User: A proline set in a strand marks this site on a CENP-V/GFA domain-containing protein from Gammaproteobacteria. How do mutations in a helical minibinder affect its fit there?

Target: MQTTTGTSPGGNCLCGSCLCGAVTVEIQLPQPASAYAPRRCDCDFCTSRNLQYLSDAKGQLQIHSSRPLQRLRQGSAQAEFLACSQCQTIVAVCYREAEICVGAVNASLLKPGSPFAEAVTVQPRLLAADTKTERWKQLWTPLVVEEGE

Starting binder: GILLAILQIIRLIITTIREIIRAIRRAIKTIKKNKNNPNKVELAIRYLPLLIKSKIRRLRRKIRRTIRRAIREIKKKKKKQ

A model of the two together, with the target as the first chain:
């Protein structure tokens, strides 16, 4: 039997930060960490940085930084990687359409109470651009980025 | 002084209320524009509370900062006396 005791609004909460601590991330998930298999892209950019993505469309993702984040684009340039401007740690990938933003957090930065499920390898480069953006809107987590002083 | 801090806090609250109203209007517009796409409608509905919570957190941080600044100014005046 798995129960979440003392659950705050929004369910299970996982926190983490970039390497230097200047950027913090918080993801609220409807299920415990063991229900999630982080996704690993096999491209050189993601493997060289040990990037593993975690998301849930029913969750909430918050990123806070007192300084502006660095934004990087790869591939089709439809999505952005968010990085700490001080240590260059990639904290999330995001996609914005109109006023709404969704994202997947770098799971290697999170400190779950129990282990994640075994990561799965994905090859999103094999998908057409329209298919990728629809997949992101269905899979990724509603995201708010709080930058500034 | 204390009066300036109170006026700044009132300004911050009013600005945040205006931002929340604007966010609600844009969410309604998005829902109307995409009424034939249930995935976009569901996302817009779920995104709005997250956005409002973020604006309230930012307001709380700004109020805390304003109060902290006012306390520092009071301590400086006591030290000069």
């Amino acid at each position: 039997m798995q129960t979440t005791t003392g659950t705050s609004p929004g369910g299970n909460c996982l926190c983490g930060s970039c390497l230097c601590g200047a950027v913090t991330v918080e993801i609220q998930l409807p299920q415990p960490a063991s229900a999630y298999a982080p996704r690993r892209c096999d491209c050189d950019f993601c493997t060289s940085r040990n990037l593993q993505y975690l998301s849930d469309a029913k969750g909430q993702l918050q990123i806070h930084s007192s300084r502006p984040l660095q934004r990087l684009r790869q591939g089709s340039a439809q999505a952005e990687f968010l990085a700490c401007s001080q240590c260059q740690t990639i904290v999330a990938v995001c996609y914005r359409e109109a006023e709404i933003c969704v994202g997947a957090v770098n799971a290697s930065l999170l400190k779950p109470g129990s282990p994640f499920a075994e990561a799965v390898t994905v090859q999103p480069r094999l998908l057409a651009a329209d298919t990728k953006t629809e997949r992101w809107k269905q899979l990724w987590t509603p995201l708010v980025v709080e930058e500034g002083e | 002084g204390i009066l300036l801090a109170i006026l700044q806090i009132i300004r911050l609250i009013i600005t945040t209320i205006r931002e929340i109203i604007r966010a609600i209007r844009r969410a309604i517009k998005t829902i109307k524009k995409n009424k034939n796409n249930p995935n976009k409608v569901e996302l817009a509905i779920r995104y709005l509370p997250l956005l409002i919570k973020s604006k309230i957190r930012r307001l709380r941080r700004k109020i805390r900062r304003t109060i902290r600044r006012a306390i520092r100014e009071i301590k400086k005046k006591k030290k000069k006396q």

Model: Every structure and change in binding here is computed, not measured. The binder's second helix lies across the target's strands, including that proline, Pro142, while its first helix reaches a loop. Mutations are always in the binder, and each mutant is compared with the working design, the best so far.

User: What do Arg26Met, Arg46Leu and Arg61Tyr do together?

Model: The mutant underperforms in silico and has no reliable pose. The arginines respectively touch target Glu99, hydrogen-bond to the Ala57 backbone and pair with Glu146. Losing positive charge near acidic residues may contribute.

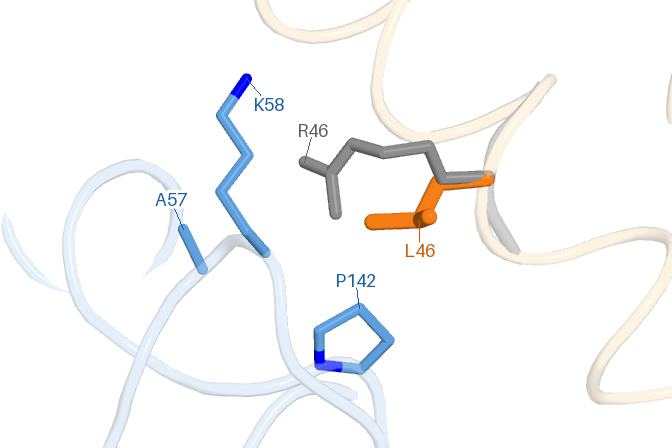
Arg46Leu, overlaid on the earlier pose, near Ala57, Lys58 and Pro142, with the old side chain gray, the new orange and target residues blue. The close-ups each come from a single predicted structure, whose polar contacts are dashed; the description keeps to bonds found in a majority of the models.

User: And Lys53Asn with Arg57Gln?

Model: They are predicted to destabilize the complex greatly, leaving its geometry uncertain. Lys53 only grazes target Gln60, whereas Arg57 hydrogen-bonds to Gln62 and forms a salt bridge with Glu146. Neither mutation can be blamed separately.

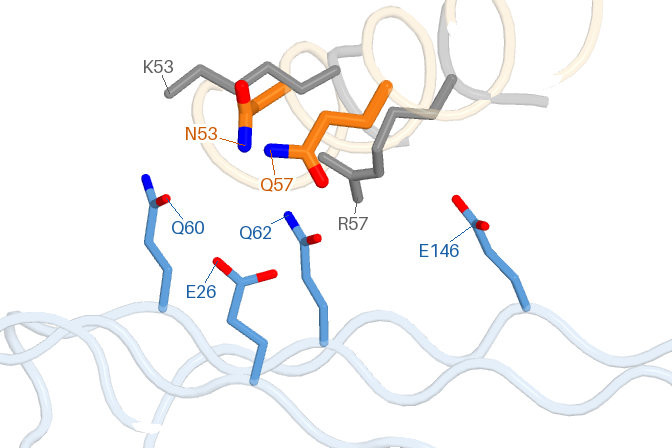
Arg57Gln and Lys53Asn near target Gln60, Gln62 and Glu146.

User: What about Thr30Ile alone?

Model: It is predicted to be very damaging, and no dependable pose emerges. Thr30 merely brushes target Glu99, so contacts explain little, though a larger, nonpolar side chain may suit that acidic loop poorly.

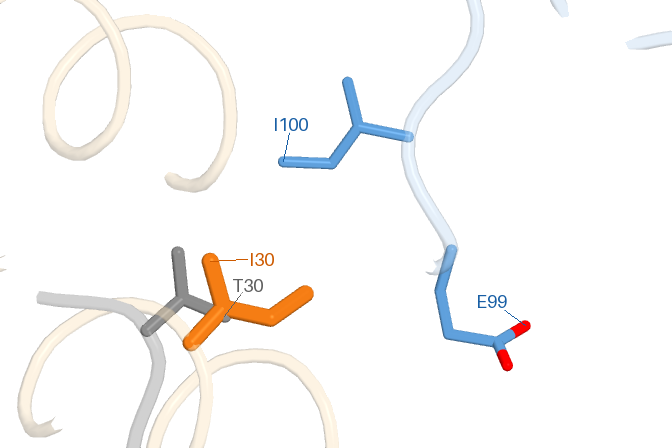
Thr30Ile beside target Glu99 and Ile100.

User: How do Asn39Gln, Tyr47Val and Leu51Phe fare?

Model: This mutant badly underperforms in silico, without a clear placement. Asn39 and Leu51 make marginal contact, but Tyr47 covers target Ile100, Cys101 and Pro142 through Val144, and hydrogen-bonds to the Leu143 backbone. Valine lacks both its reach and its hydroxyl, making that the likeliest loss.

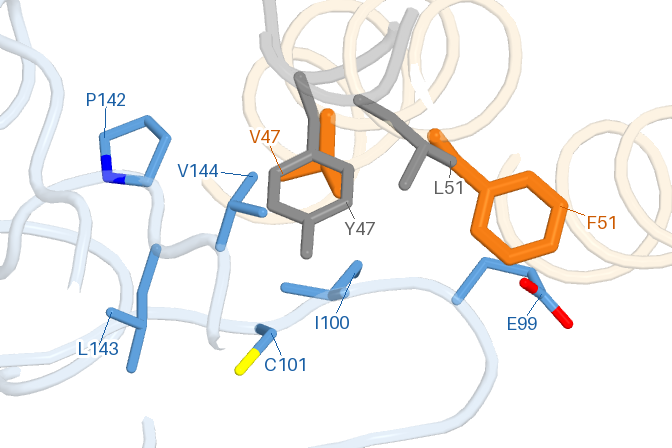
Tyr47Val and Leu51Phe near target Ile100, Pro142 and Val144.

User: What happens with Lys40Met, Ser54Ala and Arg57Gln?

Model: They are predicted to boost binding and enter the working design. Met40 gives up a salt bridge with target Glu97 but removes a positive charge near Lys137. Ala54 still meets Val144, losing serine's hydrogen bond to Glu146, and Gln57 only skims Gln62. Meanwhile binder Leu50 gains contact with Gln62, and binder Arg58 with Glu146. Reduced repulsion may help, and Arg57 is evidently dispensable in this combination.

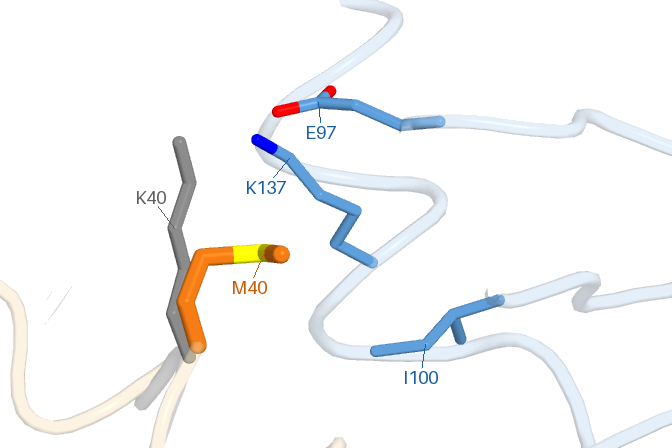
Lys40Met among target Glu97, Ile100 and Lys137.

User: And Gln57Glu on that background?

Model: It is predicted to diminish binding. The faint contact with target Gln62 disappears, and the new negative charge may be unwelcome near Glu146.

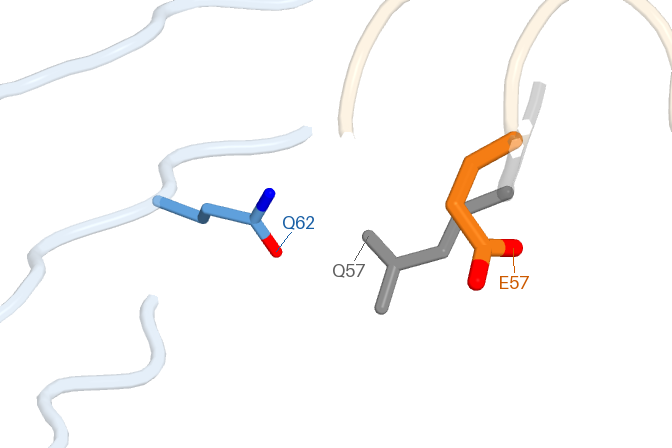
Gln57Glu near target Gln62.

User: What of Asn39Gln with Ala54Val?

Model: The pair outperforms the working design in silico and is carried forward. The longer Gln39 reaches target Lys137, while valine's branches extend the contact from Val144 to Gln62 and Glu146. Binder Lys53 also gains a hydrogen bond to Gln60. Fuller packing may outweigh the contacts lost by binder Arg26, Tyr47 and Arg58.

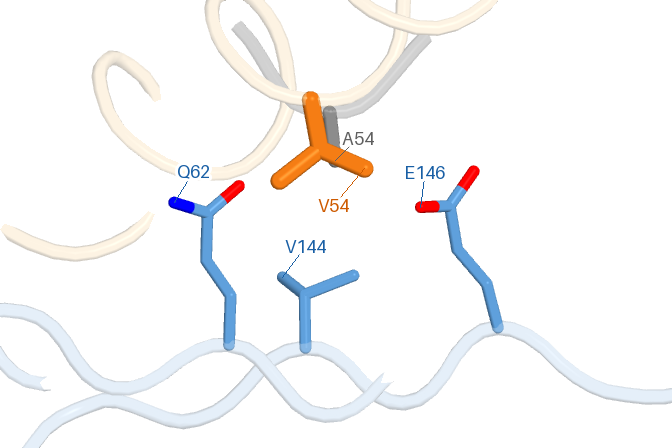
Ala54Val with target Gln62, Val144 and Glu146.

User: How about Leu43Tyr, Tyr47Arg and Gln57Thr?

Model: Predicted binding diminishes sharply. Tyr43 adds a hydrogen bond to the target's Cys101 backbone, and Thr57 has no lasting contact. Arg47 keeps the bond to Leu143 but leaves Ile100 and Cys101, while binder Leu50 loses Pro142 and Leu143. Preserving a hydrogen bond apparently cannot make up for disturbed hydrophobic packing.

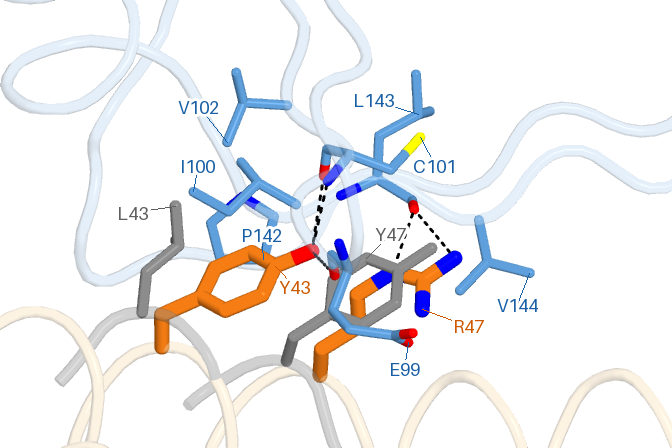
Tyr47Arg and Leu43Tyr near target Ile100, Cys101, Pro142 and Leu143.

User: What do Gln39Arg and Arg61His give?

Model: A mutant that underperforms in silico. Arg39 trades target Lys137 for contact with Gln138 and a salt bridge with Glu134, but His61 loses the bridge to Glu146. The bridge over the strand may be the more valuable one.

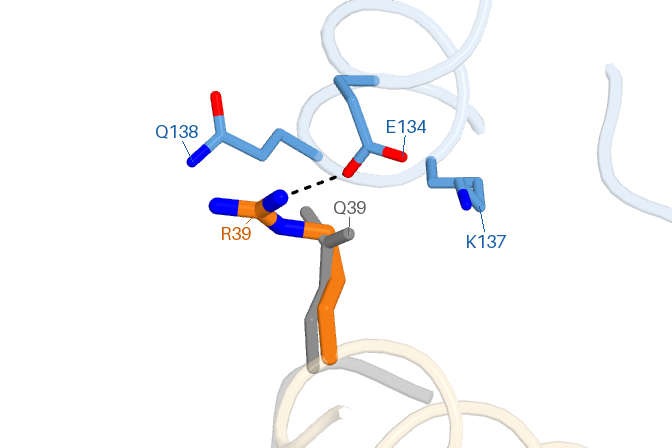
Gln39Arg near target Glu134, Lys137 and Gln138.

User: And Arg26His with Gln57His?

Model: Together they are predicted to destabilize the complex. His26 touches target Glu99 and hydrogen-bonds to the Ala98 backbone, but forfeits arginine's salt bridge with Glu99, perhaps because histidine is mostly neutral. His57 merely brushes Met1 in place of Gln62.

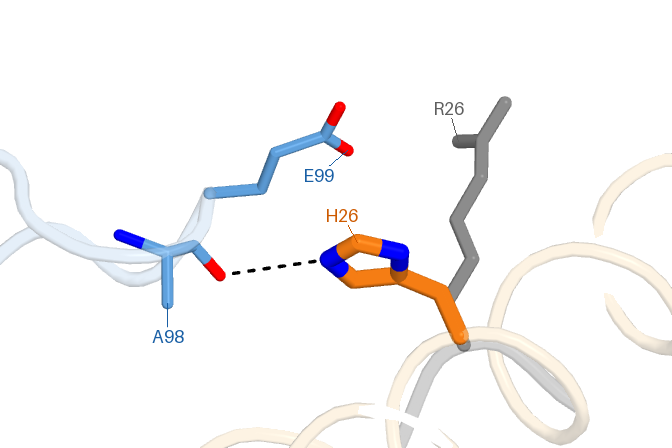
Arg26His beside target Ala98 and Glu99.

User: What about Arg46Leu with Gln57Asn?

Model: The combination is predicted to be highly damaging. Asn57 grazes target Gln62 as glutamine does, so suspicion falls on position 46. Arginine hydrogen-bonds to the target's Ala57 backbone and rests against its Lys58, whereas leucine has no side-chain donor and hardly reaches either.

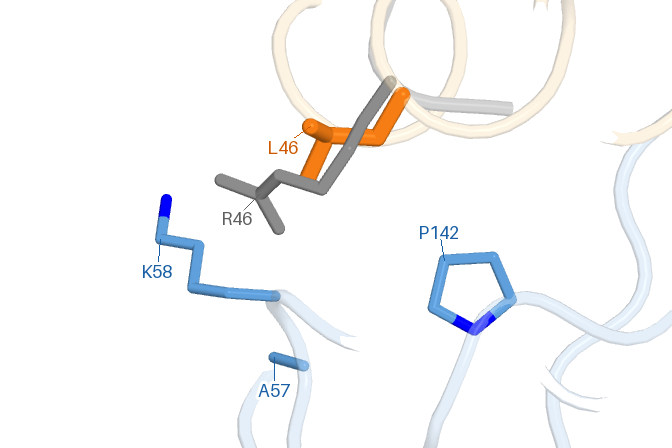
Arg46Leu near target Ala57, Lys58 and Pro142.

User: How do Thr30Glu and Leu43Tyr do?

Model: They underperform severely in silico, with no trustworthy pose. Glu30 would bring negative charge toward target Glu99, and tyrosine may crowd the space Leu43 fills against Ile100, Val102 and Lys137.

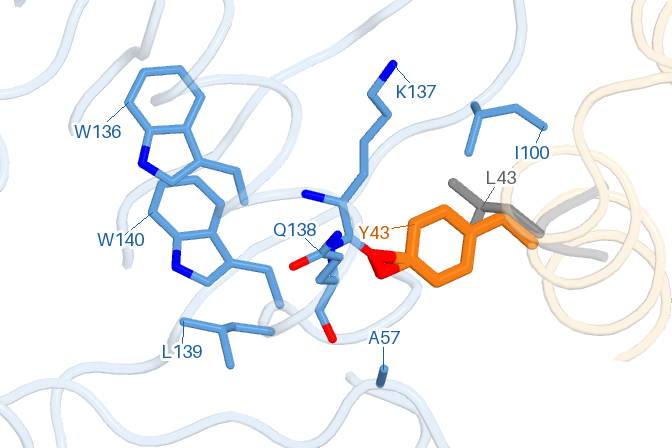
Leu43Tyr near target Ile100, Trp136 and Lys137.

User: What does Leu50Phe do alone?

Model: It is predicted to be advantageous and joins the working design. Phenylalanine meets the same target residues as leucine: Gln60, Gln62, Pro142, Leu143 and Val144. Its broad ring probably covers this surface more fully. Elsewhere, binder Thr30 gains a hydrogen bond to Glu99 and Arg26 packs against that residue, while Tyr47 loses Val144.

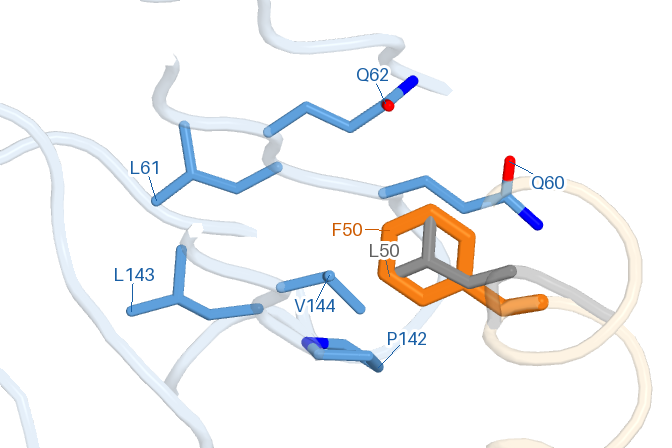
Leu50Phe over target Gln60, Gln62 and Pro142 through Val144.

User: And Thr30Asn with Phe50Glu?

Model: Binding is predicted to diminish steeply, and the pose becomes uncertain. The mutant replaces the hydroxyl bonded to target Glu99 and swaps the ring for a carboxylate, which would be costly to bury against Pro142 and Val144.

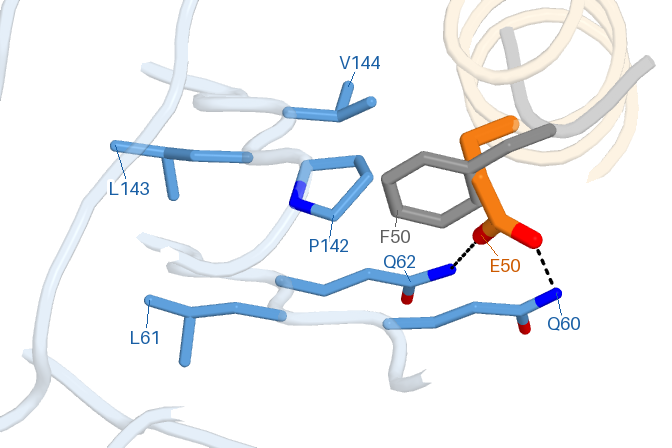
Phe50Glu near target Gln60, Pro142 and Val144.

User: What about Met40Lys, Val41Ala and Val54Arg?

Model: These are predicted to destabilize the complex strongly, and no convincing placement remains. Lys40 restores a charge that could repel target Lys137, and arginine may be too large for valine's spot by Gln62, Val144 and Glu146. Binder Val41 has no regular target contact to lose.

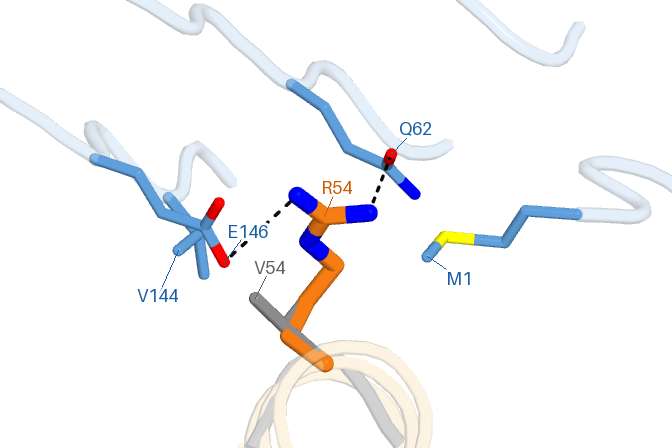
Val54Arg near target Gln62, Val144 and Glu146.

User: How do Arg26Glu, Phe50Leu and Lys53Met fare?

Model: The mutant underperforms in silico. Glu26 puts like charge beside target Glu99, and binder Thr30 loses its bond there. Leu50 gives up Gln62, and Met53 cannot keep lysine's hydrogen bond to Gln60. Each could contribute.

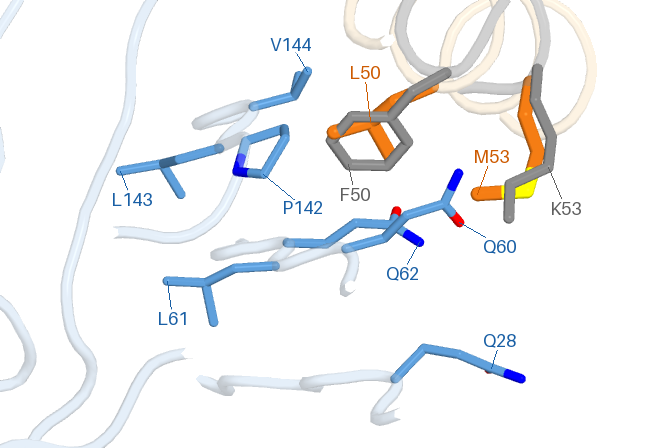
Phe50Leu and Lys53Met near target Gln60, Gln62 and Val144.

User: And Thr30Asp, Arg46Tyr and Val54Gln?

Model: They are predicted to do heavy damage. Asp30 loses the hydrogen bond to target Glu99, and Gln54 loses contact with Glu146. Tyr46 bonds to the target backbone at Lys58 and Gly59 instead of Ala57 and packs against Pro142, but these new contacts do not rescue the mutant.

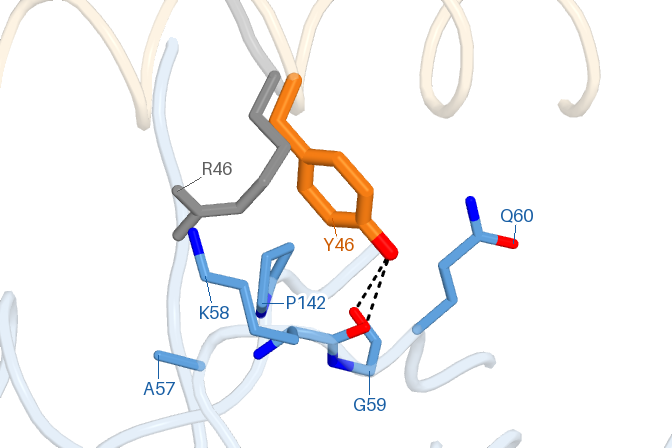
Arg46Tyr beside target Ala57, Lys58, Gly59 and Pro142.

User: What happens with Leu43Ala and Gln57Met?

Model: The pair is predicted to diminish binding. Alanine keeps target Ile100 but falls short of Val102 and Lys137, probably leaving a gap. Met57 finds no stable partner, and binder Val54 loses Glu146.

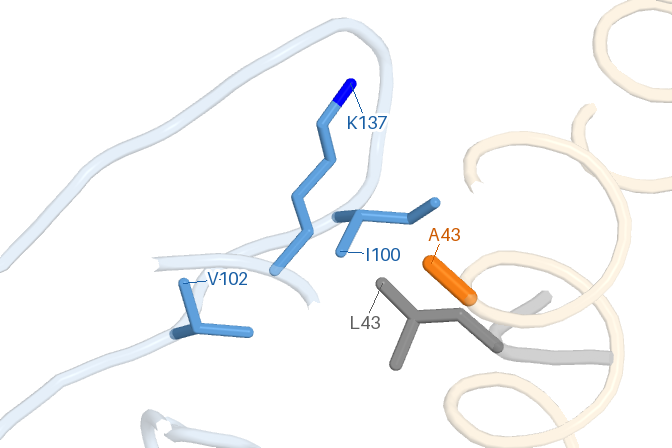
Leu43Ala near target Ile100, Val102 and Lys137.

User: What about Gln39Thr, Arg46Ile and Phe50Ser?

Model: This mutant underperforms by a wide margin in silico, with its pose unresolved. Gln39, which now hydrogen-bonds to target Gln138, is shortened, and the side chain bonded to Ala57 is gone. Serine is also much too small to replace the ring over Pro142 and Val144.

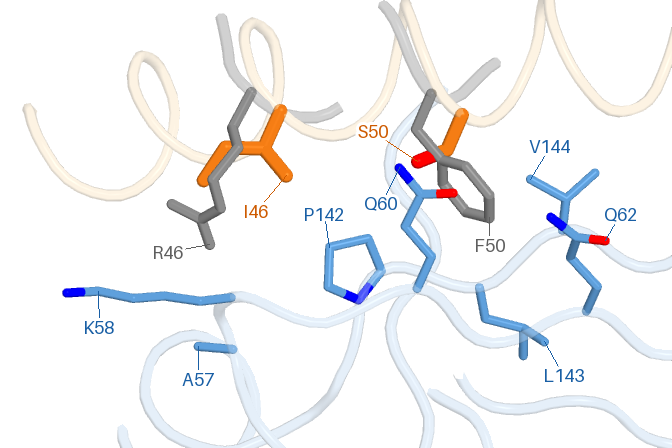
Phe50Ser and Arg46Ile near target Ala57, Gln60, Pro142 and Val144.

User: Which design comes out best overall?

Model: The one carrying Asn39Gln, Lys40Met, Leu50Phe, Ser54Val and Arg57Gln. It far outperforms the start in silico, and its modelled interface is confident.

Final binder: GILLAILQIIRLIITTIREIIRAIRRAIKTIKKNKNNPQMVELAIRYLPFLIKVKIQRLRRKIRRTIRRAIREIKKKKKKQ

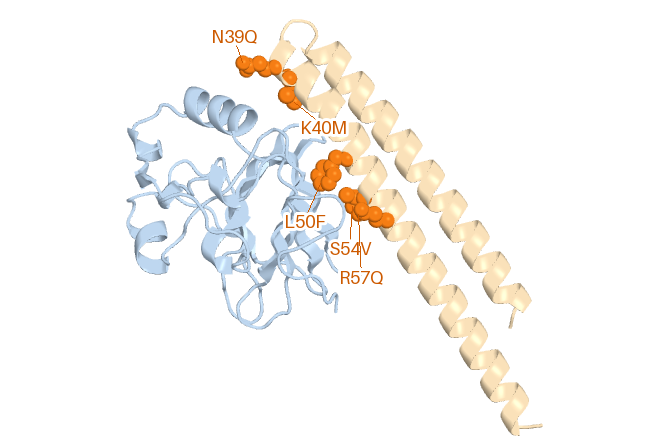
The final complex, with the target pale blue, the binder pale orange and side chains that differ from the start as orange spheres.

User: So what does this target want from a binder?

Model: The predictions favor a hydrophobic stripe along the second helix: Leu43 against target Ile100 and Val102, Tyr47 spanning Ile100 to Pro142 and bonding to the Leu143 backbone, Phe50 over Pro142 through Val144, and compact Val54 beside Val144.

Around it, they favor hydrogen-bond donors: binder Thr30 for target Glu99, Gln39 for Gln138, Arg46 for the Ala57 backbone and Lys53 for Gln60. Arginines at 26 and 61 complement Glu99 and Glu146, neutral Met40 suits the neighborhood of Lys137, and glutamine is favored at 57 despite little contact.

They disfavor acidic residues facing Glu99 or Glu146, replacing Thr30, shrinking or enlarging Leu43, and small or charged side chains at 47 and 50. Only Thr30Ile, Gln57Glu and Leu50Phe are tested singly, so the other preferences are inferred from combinations.